Biochemist: This site on a bacterial SWIB domain-containing protein mixes oily and charged side chains across helices and loops. How does a nanobody cover such a surface without leaving buried polar groups unpaired?

The target sequence is: MIKGLTMAEEKGLKKPVKLKADLAAMLNATELPRTEITKKLWDYIKANKLQTKTENGAPENAGKFIVADATLLPIFKNTKSTSKSGKLTDLTNMKEGETINMMQMAAVVGANIEK

The starting nanobody is: QVQLQESGGGLVQAGGSLRLSCAASERGVSIFLAGWYRQAPGKEREFVATIDYDDDTNYADSVKGRFTISRDNAKNTVYLQMNSLKPEDTAVYYCAAEAFYVDQYGAYWGQGTQVTVSS

In silico complex, binder last:
């Protein structure tokens, strides 16, 4: 018998986590469930039209990108992490108007919550 | 451990069609964002298509009008319908997703499926 989720895993999904300062200020909340954090962040991105086809002026063949406005920039700059595959995401030197790949948002979210 | 699994690749004549599927290995995975990427021999991996949580789509210029990304949230599956295939579409196709599992939001990649378009 293969279990999909445990009681602890289910509680963790619904459990609010503490937001670090920059994200907490942006979302006007001190704690939220991870799913709500992610949705609110993406709703902000879409409402402010921060999605683009270019990567720092590069051609669109690299996918969809998210522009760092003044609000997102400090949140992005908190991000320095290595994926399980060994790929480094290091946004600490980002400048306003630069972009990240939309597939890096999990690293951004993870860097802005208390663990 | 969550893994993405592609299927539906194969050999097809130019002008033909294929439908790729991407499914998560584990129950309880909720795909939030997904995409298809491809890599031909000797080339860098390139973007093909993405679909977000609101079903907004984006396509590389080279595939617009020929490829359609879609998802079935009930099945936790993402699809790539590829029509009017050209030899230049020959590549290994990779599924990628950002998804929720338990108390994590993580990024995952599939192992790839070969698509070969003969002239």
């Amino acid at each position: 018998m293969i279990k999909g989720l445990t009681m602890a895993e289910e509680k963790g999904l619904k459990k609010p986590v503490k937001l670090k300062a920059d994200l907490a200020a942006m979302l006007n909340a001190t704690e939220l469930p991870r799913t709500e954090i992610t949705k609110k962040l993406w709703d902000y991105i879409k409402a402010n039209k921060l999605q683009t086809k270019t990567e720092n002026g590069a051609p669109e063949n690299a996918g969809k990108f998210i522009v760092a406005d003044a609000t997102l920039l400090p949140i992005f700059k908190n991000t320095k992490s290595t994926s399980k595959s060994g790929k480094l995401t290091d946004l600490t030197n980002m400048k306003e108007g630069e972009t990240i790949n939309m597939m890096q948002m999990a690293a951004v979210v993870g860097a802005n919550i208390e663990k | 451990q969550v893994q993405l699994q592609e299927s539906g690749g194969g050999l097809v004549q130019a002008g033909g069609s294929l439908r790729l599927s991407c499914a998560a290995s584990e129950r309880g995975v909720s795909i939030f964002l997904a995409g298809w990427y491809r890599q031909a021999p000797g080339k860098e991996r390139e973007f093909v298509a993405t679909i977000d949580y609101d079903d907004d789509t984006n396509y590389a210029d080279s595939v617009k009008g020929r490829f359609t990304i879609s998802r079935d949230n009930a099945k936790n599956t993402v699809y790539l319908q590829m029509n009017s295939l050209k030899p230049e579409d020959t590549a290994v196709y990779y599924c990628a997703a950002e998804a929720f599992y338990v108390d994590q939001y993580g990024a995952y990649w599939g192992q790839g499926t070969q698509v070969t378009v003969s002239s």

Structural biologist: Every structure and binding outcome here is computed rather than measured. Numbering runs sequentially along each chain, not by an antibody scheme, and each candidate is built from, and compared with, the best design so far.

Biochemist: F32S in CDR1 with A97S, F100A and D103G in CDR3: keep or toss?

Structural biologist: Toss; predicted binding worsens. The replacements remove aromatic rings and a charge, but neither this candidate nor the start docks convincingly, so contacts cannot explain the difference.

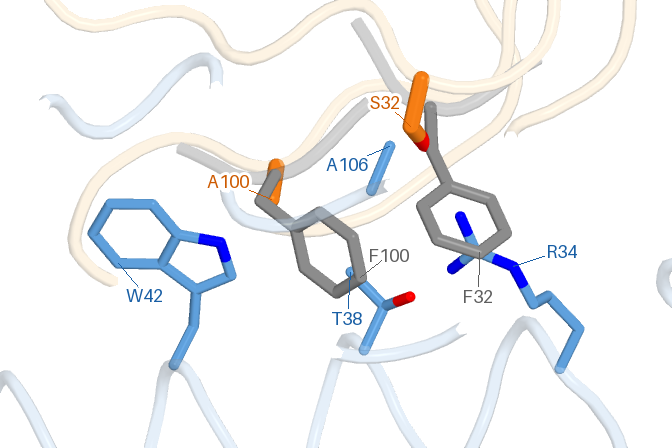
F100A and F32S near target R34, T38, W42 and A106, with the old binder overlaid on the new pose, old side chains gray, new ones orange and target residues blue. Throughout, dashed lines are the polar contacts of just the one model drawn; some don't hold up in repeat predictions, and the text doesn't count them.

Biochemist: Does V102F in CDR3 make a better or a worse binder?

Structural biologist: A better one, by prediction, so it carries forward. The nanobody now has a well-defined placement, with its new ring against the target's L5. The larger hydrophobic side chain may help it settle there.

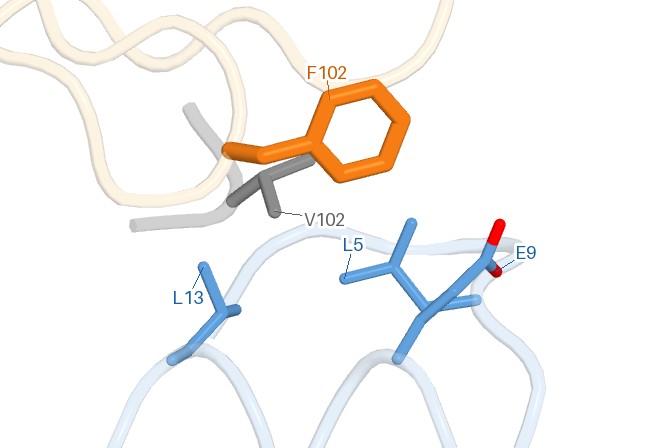
V102F beside target L5, E9 and L13.

Biochemist: Would F100T with F102G be expected to bind more weakly or more strongly?

Structural biologist: Much more weakly, the prediction says. These CDR3 rings rest on the target, F100 on its T35 and T38 and F102 on its L5, and without them no reliable pose emerges. Lost packing is a plausible cause, though the blame cannot be divided.

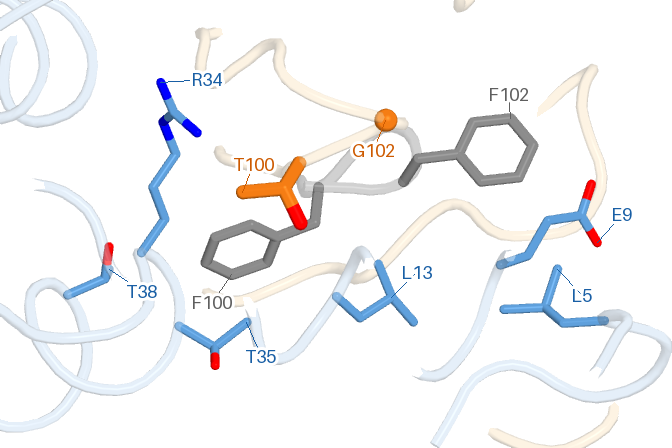
F100T and F102G overlaid on the earlier pose, with target L5, L13, T35 and T38.

Biochemist: Does binding get worse or better with L33Y and F102A?

Structural biologist: Far worse, as modelled. Beforehand, L33 in CDR1 lies against the target's W42 and M102, and the binder's F102 against target L5. Afterwards the placement is uncertain, which leaves neither replacement individually accountable.

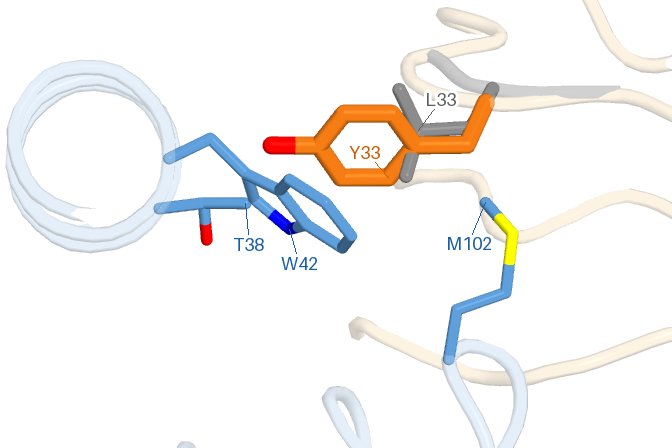
L33Y overlaid on the earlier pose, with target T38, W42 and M102.

Biochemist: Do G28D, S30R, L33K and D52P together make a weaker binder?

Structural biologist: Yes, a far weaker one in the prediction, with no dependable pose. In CDR1, G28 only grazes target I2 and S30 has no lasting partner. However, L33K puts a charge where leucine meets target W42 and M102, and D52P removes a CDR2 salt bridge to target K46. Either could be costly.

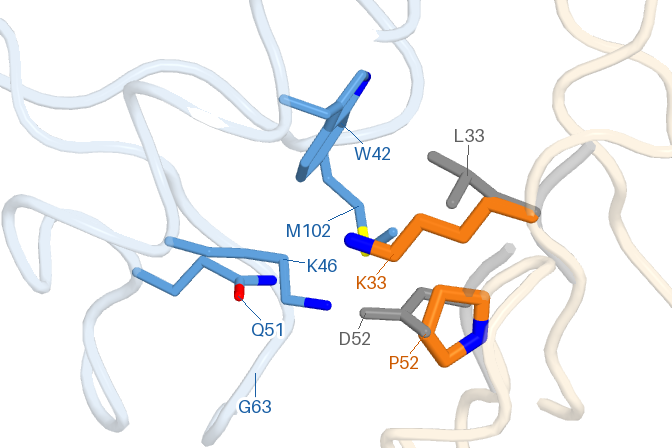
L33K and D52P overlaid on the earlier pose, with target W42, K46 and M102.

Biochemist: S30L with F100L: keep or toss?

Structural biologist: Toss; computed binding worsens greatly, and the docking becomes unreliable. The binder's S30 has no stable contact to lose, whereas its F100 covers target T35 and T38. Leucine may be a poor substitute for that flat ring, although it isn't tested alone.

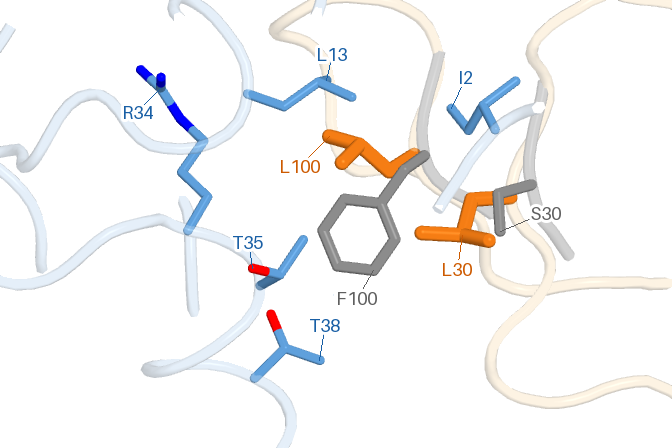
F100L and S30L overlaid on the earlier pose, with target I2, T35 and T38.

Biochemist: Do Y53F and D103G make a better or a worse binder?

Structural biologist: A much worse one, by prediction, with no settled placement. Y53 in CDR2 leans on target W42 and K46 and hydrogen-bonds to target D43, while D103 in CDR3 touches target L13 and pairs with target R34. Removing the tyrosine hydroxyl, the carboxylate or both may explain the drop.

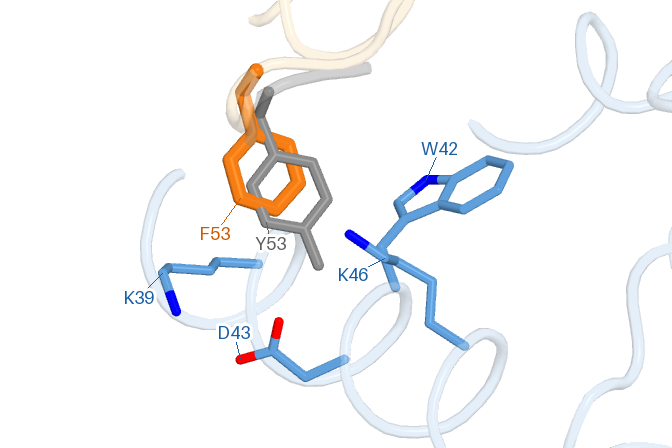
Y53F overlaid on the earlier pose, with target K39, W42, D43 and K46.

Biochemist: Would E98F be expected to bind more weakly or more strongly than the best design so far?

Structural biologist: Far more weakly, as computed. This CDR3 glutamate lies against the target's M103 and M105 and hydrogen-bonds to its backbone at M105 and A106. Phenylalanine yields no trustworthy pose, perhaps because a rigid, bulky ring fits badly so close to the helix.

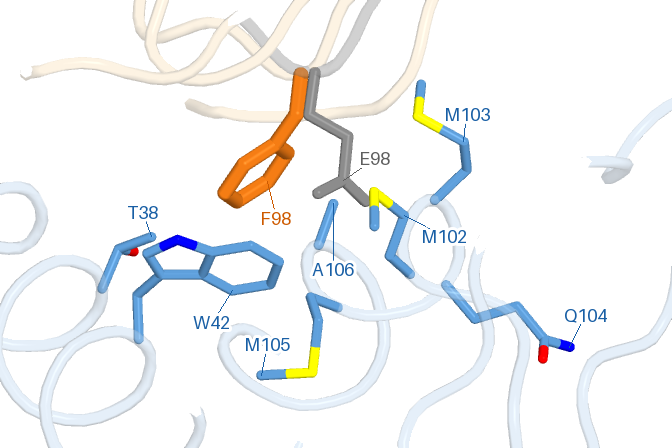
E98F beside target W42, M103, M105 and A106.

Biochemist: Does binding get worse or better with A107M?

Structural biologist: Worse, the prediction suggests. The CDR3 alanine just brushes target M103 and A106. With methionine the nanobody sits differently, and the new side chain finds no steady partner, so the original arrangement may lack room for it.

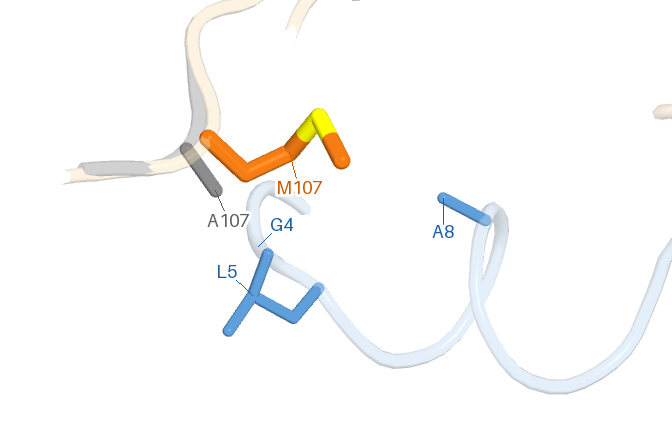
A107M near target G4, L5 and A8, with the old binder overlaid on the new pose.

Biochemist: Do E98Q and Y105F, both in CDR3, make a weaker binder?

Structural biologist: No, a far stronger one by prediction, and both carry forward. The binder's Q98 still rests on target M103 and now hydrogen-bonds to the target backbone at M102 and A106. Its F105 keeps the tyrosine's contacts with target T38, A106 and V109. Shedding a charge and a hydroxyl may make burial cheaper, but neither earns separate credit. Elsewhere, binder D61 gains a salt bridge to target K53, while binder D103 loses its bridge to target R34.

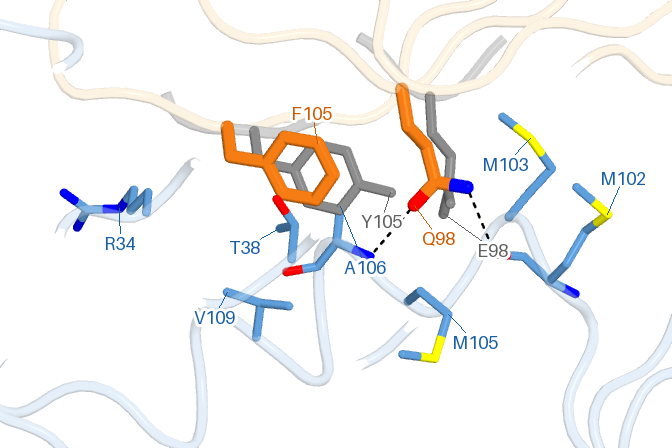
E98Q and Y105F beside target T38, M102, M103, A106 and V109.

Biochemist: D52P alone: keep or toss?

Structural biologist: Toss; predicted binding falls sharply, and no clear pose remains. Proline cannot replace the aspartate's salt bridge to target K46, and it also constrains the backbone. The cause could be lost charge pairing, a distorted CDR2 or both.

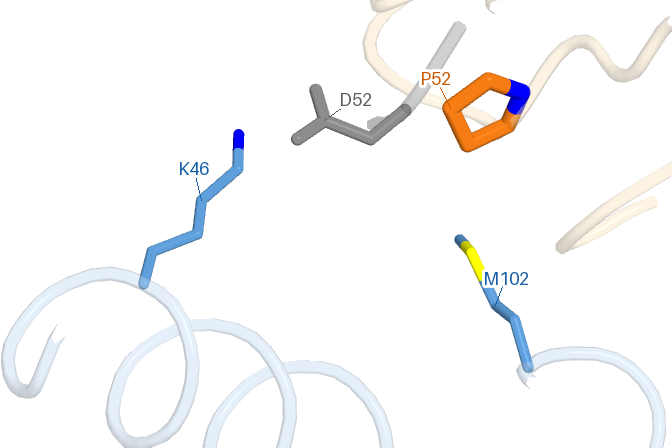
D52P beside target K46 and M102.

Biochemist: Do L33Y, N58D, Q98L and F102G make a better or a worse binder?

Structural biologist: A better one, as modelled, and all four carry forward. The binder's Y33 keeps the packing on target W42 and M102 and adds a hydrogen bond to target Q51. In CDR2, D58 forms salt bridges with target K53 and K64, where asparagine merely rests on the latter. The binder's L98 gives up hydrogen bonds to the backbone and packs against target W42 and M103. Its G102 only skims target L13, losing the phenylalanine's backbone bond there and its contacts with target A8 and E9.

Improved charge pairing and packing plausibly outweigh the losses. L33Y and F102G each appear in an earlier losing candidate, so a group's outcome is no verdict on each member.

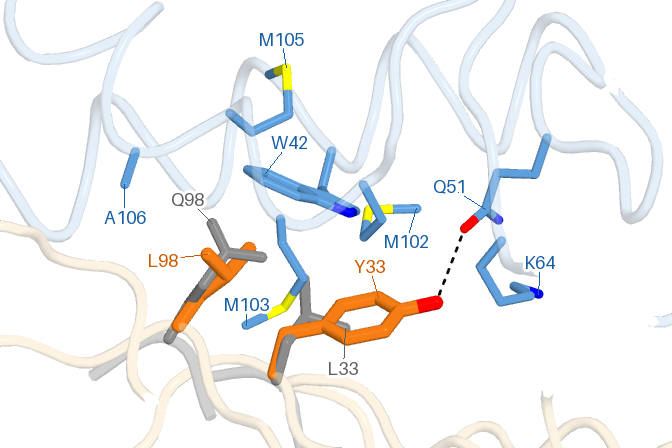
Q98L and L33Y beside target W42, Q51, M102 and M103.

Biochemist: Would F32I with D54R be expected to bind more weakly or more strongly?

Structural biologist: Much more weakly, by prediction. F32 in CDR1 spans target T38, K39 and W42, of which isoleucine reaches only K39. In CDR2, arginine pairs with target D43, relieving a like-charge approach, but gives up the aspartate's bridge to target K46. The binder's Y53 also loses its packing on that lysine. The new pairing apparently cannot cover these losses.

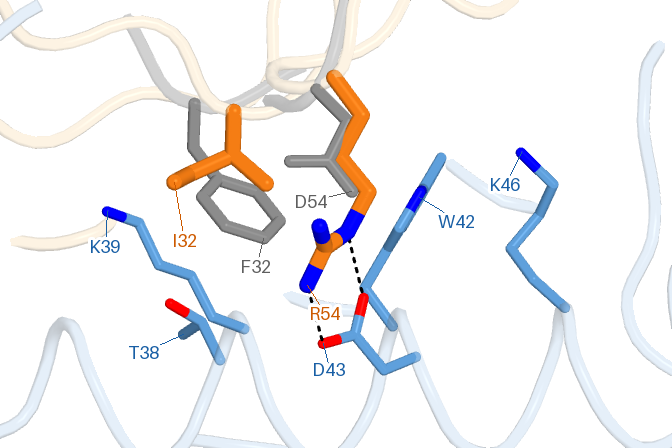
F32I and D54R beside target T38, K39, W42, D43 and K46.

Biochemist: Does binding get worse or better with S30I and F105W?

Structural biologist: Worse, as computed. Isoleucine adds target I2 to the serine's contact with target L5, and tryptophan meets the same target residues as phenylalanine: T38, W42, A106 and V109. The binder's A107 loses touch with target M103, possibly nudged by the larger ring, but the contacts explain little here.

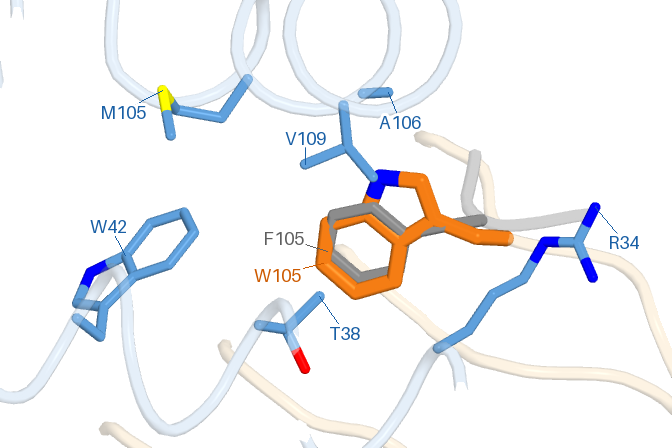
F105W beside target T38, W42, A106 and V109.

Biochemist: Does V29F make a weaker binder?

Structural biologist: Not weaker, just about equivalent in the prediction, so valine stays. This CDR1 valine grazes target L5, and phenylalanine only skims the target's K3, G4 and L5. Extra bulk seems to gain little from such glancing contact with a loop.

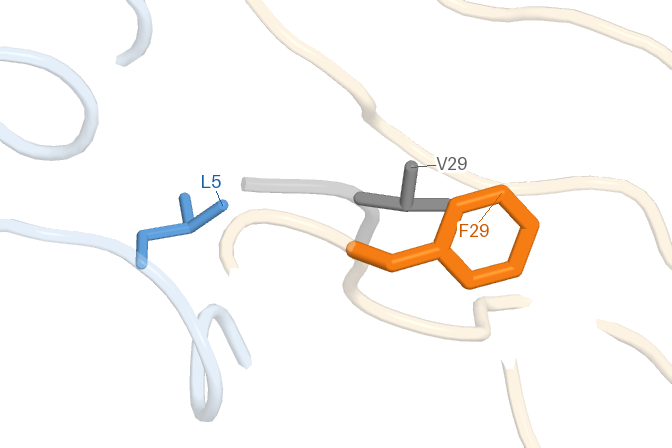
V29F beside target L5.

Biochemist: A97W with L98W: keep or toss?

Structural biologist: Toss; modelled binding worsens greatly, with no credible placement. The binder's A97 scarcely reaches target M103, while its L98 nestles against target W42 and M103. Adjacent tryptophans probably overfill this space, consistent with the result for E98F.

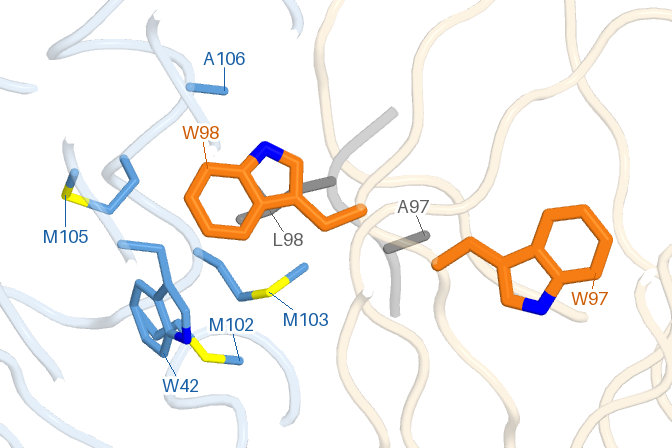
L98W and A97W beside target W42, M102, M103, M105 and A106.

Biochemist: Do F32L, T50I, D58N and D103L make a better or a worse binder?

Structural biologist: A far worse one, by prediction. The binder's I50 adds contact with target M102, and its L103 with target G12 and L13. But its L32 keeps only target T38, and its N58 trades salt bridges to target K53 and K64 for faint contact with target Q51 and K53. The added oily contacts seem not to repay the lost ring and charge pairing.

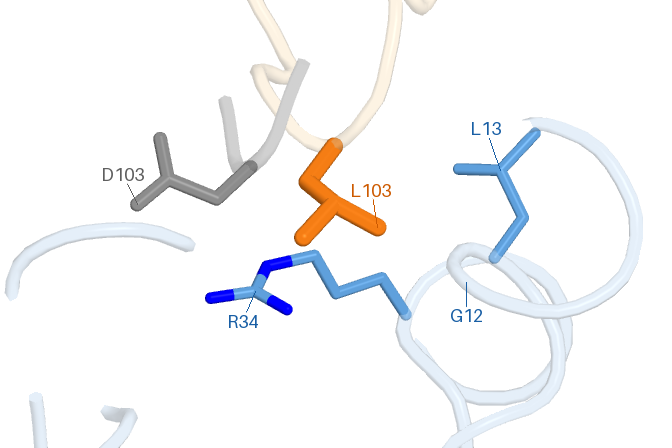
D103L beside target G12, L13 and R34.

Biochemist: Would Y33A with Q104G be expected to bind more weakly or more strongly?

Structural biologist: Probably neither; the predictions are roughly equal, and the best design so far stands. Alanine loses the tyrosine's contacts with target W42 and Q51 and hardly reaches target M102. The binder's D52 picks up contacts with that tryptophan and glutamine, which may compensate. CDR3 position 104 only brushes target R34 either way.

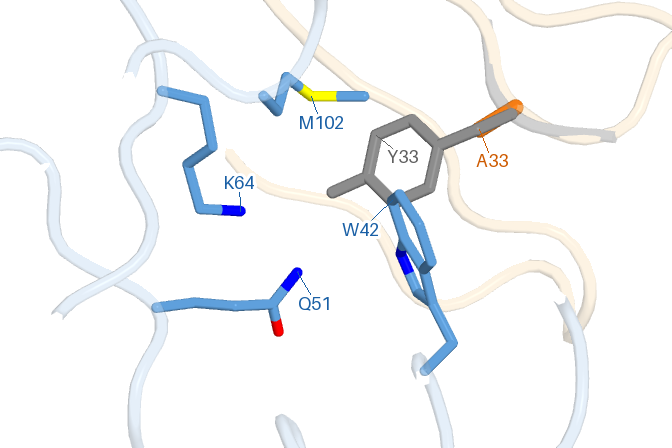
Y33A beside target W42, Q51, K64 and M102.

Biochemist: Do F32W, Y33K, A97V and D103V make a weaker binder?

Structural biologist: Yes, far weaker as computed, and its position becomes uncertain. Tryptophan enlarges the ring lying on target T38, K39 and W42, and lysine brings a charge to target W42 and M102. The valines replace an alanine grazing target M103 and an aspartate whose backbone bonds to target R34. Crowding or buried charge could be responsible, but nothing isolates either.

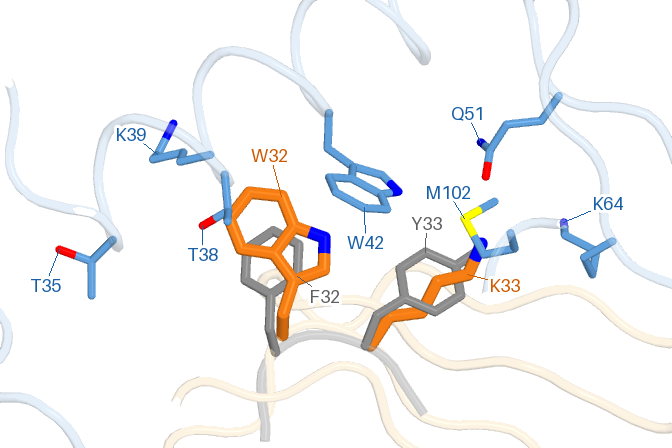
F32W and Y33K overlaid on the earlier pose, with target T38, K39, W42, Q51 and M102.

Biochemist: Which design comes out best overall?

Structural biologist: The one carrying L33Y, N58D, E98L, V102G and Y105F relative to the start. It is predicted to bind far better than the starting nanobody, with a confidently modelled interface.

Its sequence is: QVQLQESGGGLVQAGGSLRLSCAASERGVSIFYAGWYRQAPGKEREFVATIDYDDDTDYADSVKGRFTISRDNAKNTVYLQMNSLKPEDTAVYYCAALAFYGDQFGAYWGQGTQVTVSS

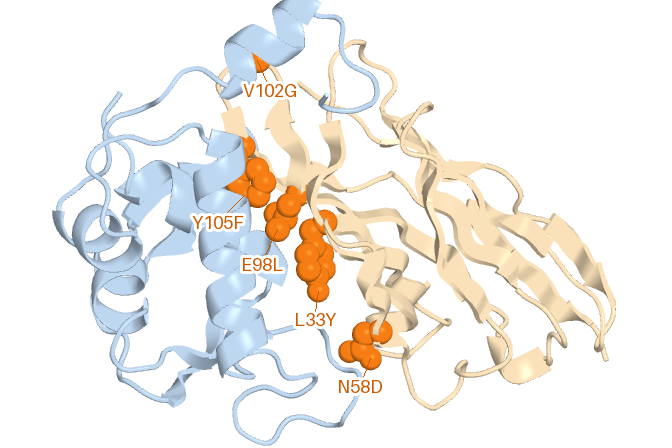
The whole final complex, with the target pale blue, the binder pale orange and side chains that differ from the start as orange spheres.

Biochemist: So what does this target want from a binder?

Structural biologist: The predictions favor well-fitted hydrophobic side chains on the target's helices, around its T38, W42, M103 and A106. On the binder, that means phenylalanines at 32, 100 and 105, leucine at 98 and a small alanine at 107. They also favor binder aspartates at 52, 54 and 56 facing target K46, another at 58 facing target K53 and K64, and a tyrosine at 53 bonding to target D43. Binder positions 29, 33, 102 and 104 allow some latitude, depending on their neighbors.

The predictions argue against proline at binder position 52, aromatic bulk at 98 and methionine at 107. Less certainly, because those replacements come in groups, they discourage lysine at 33, tryptophan at 105, shrinking the rings at 32 and 100, and removing the acids that face the target's lysines.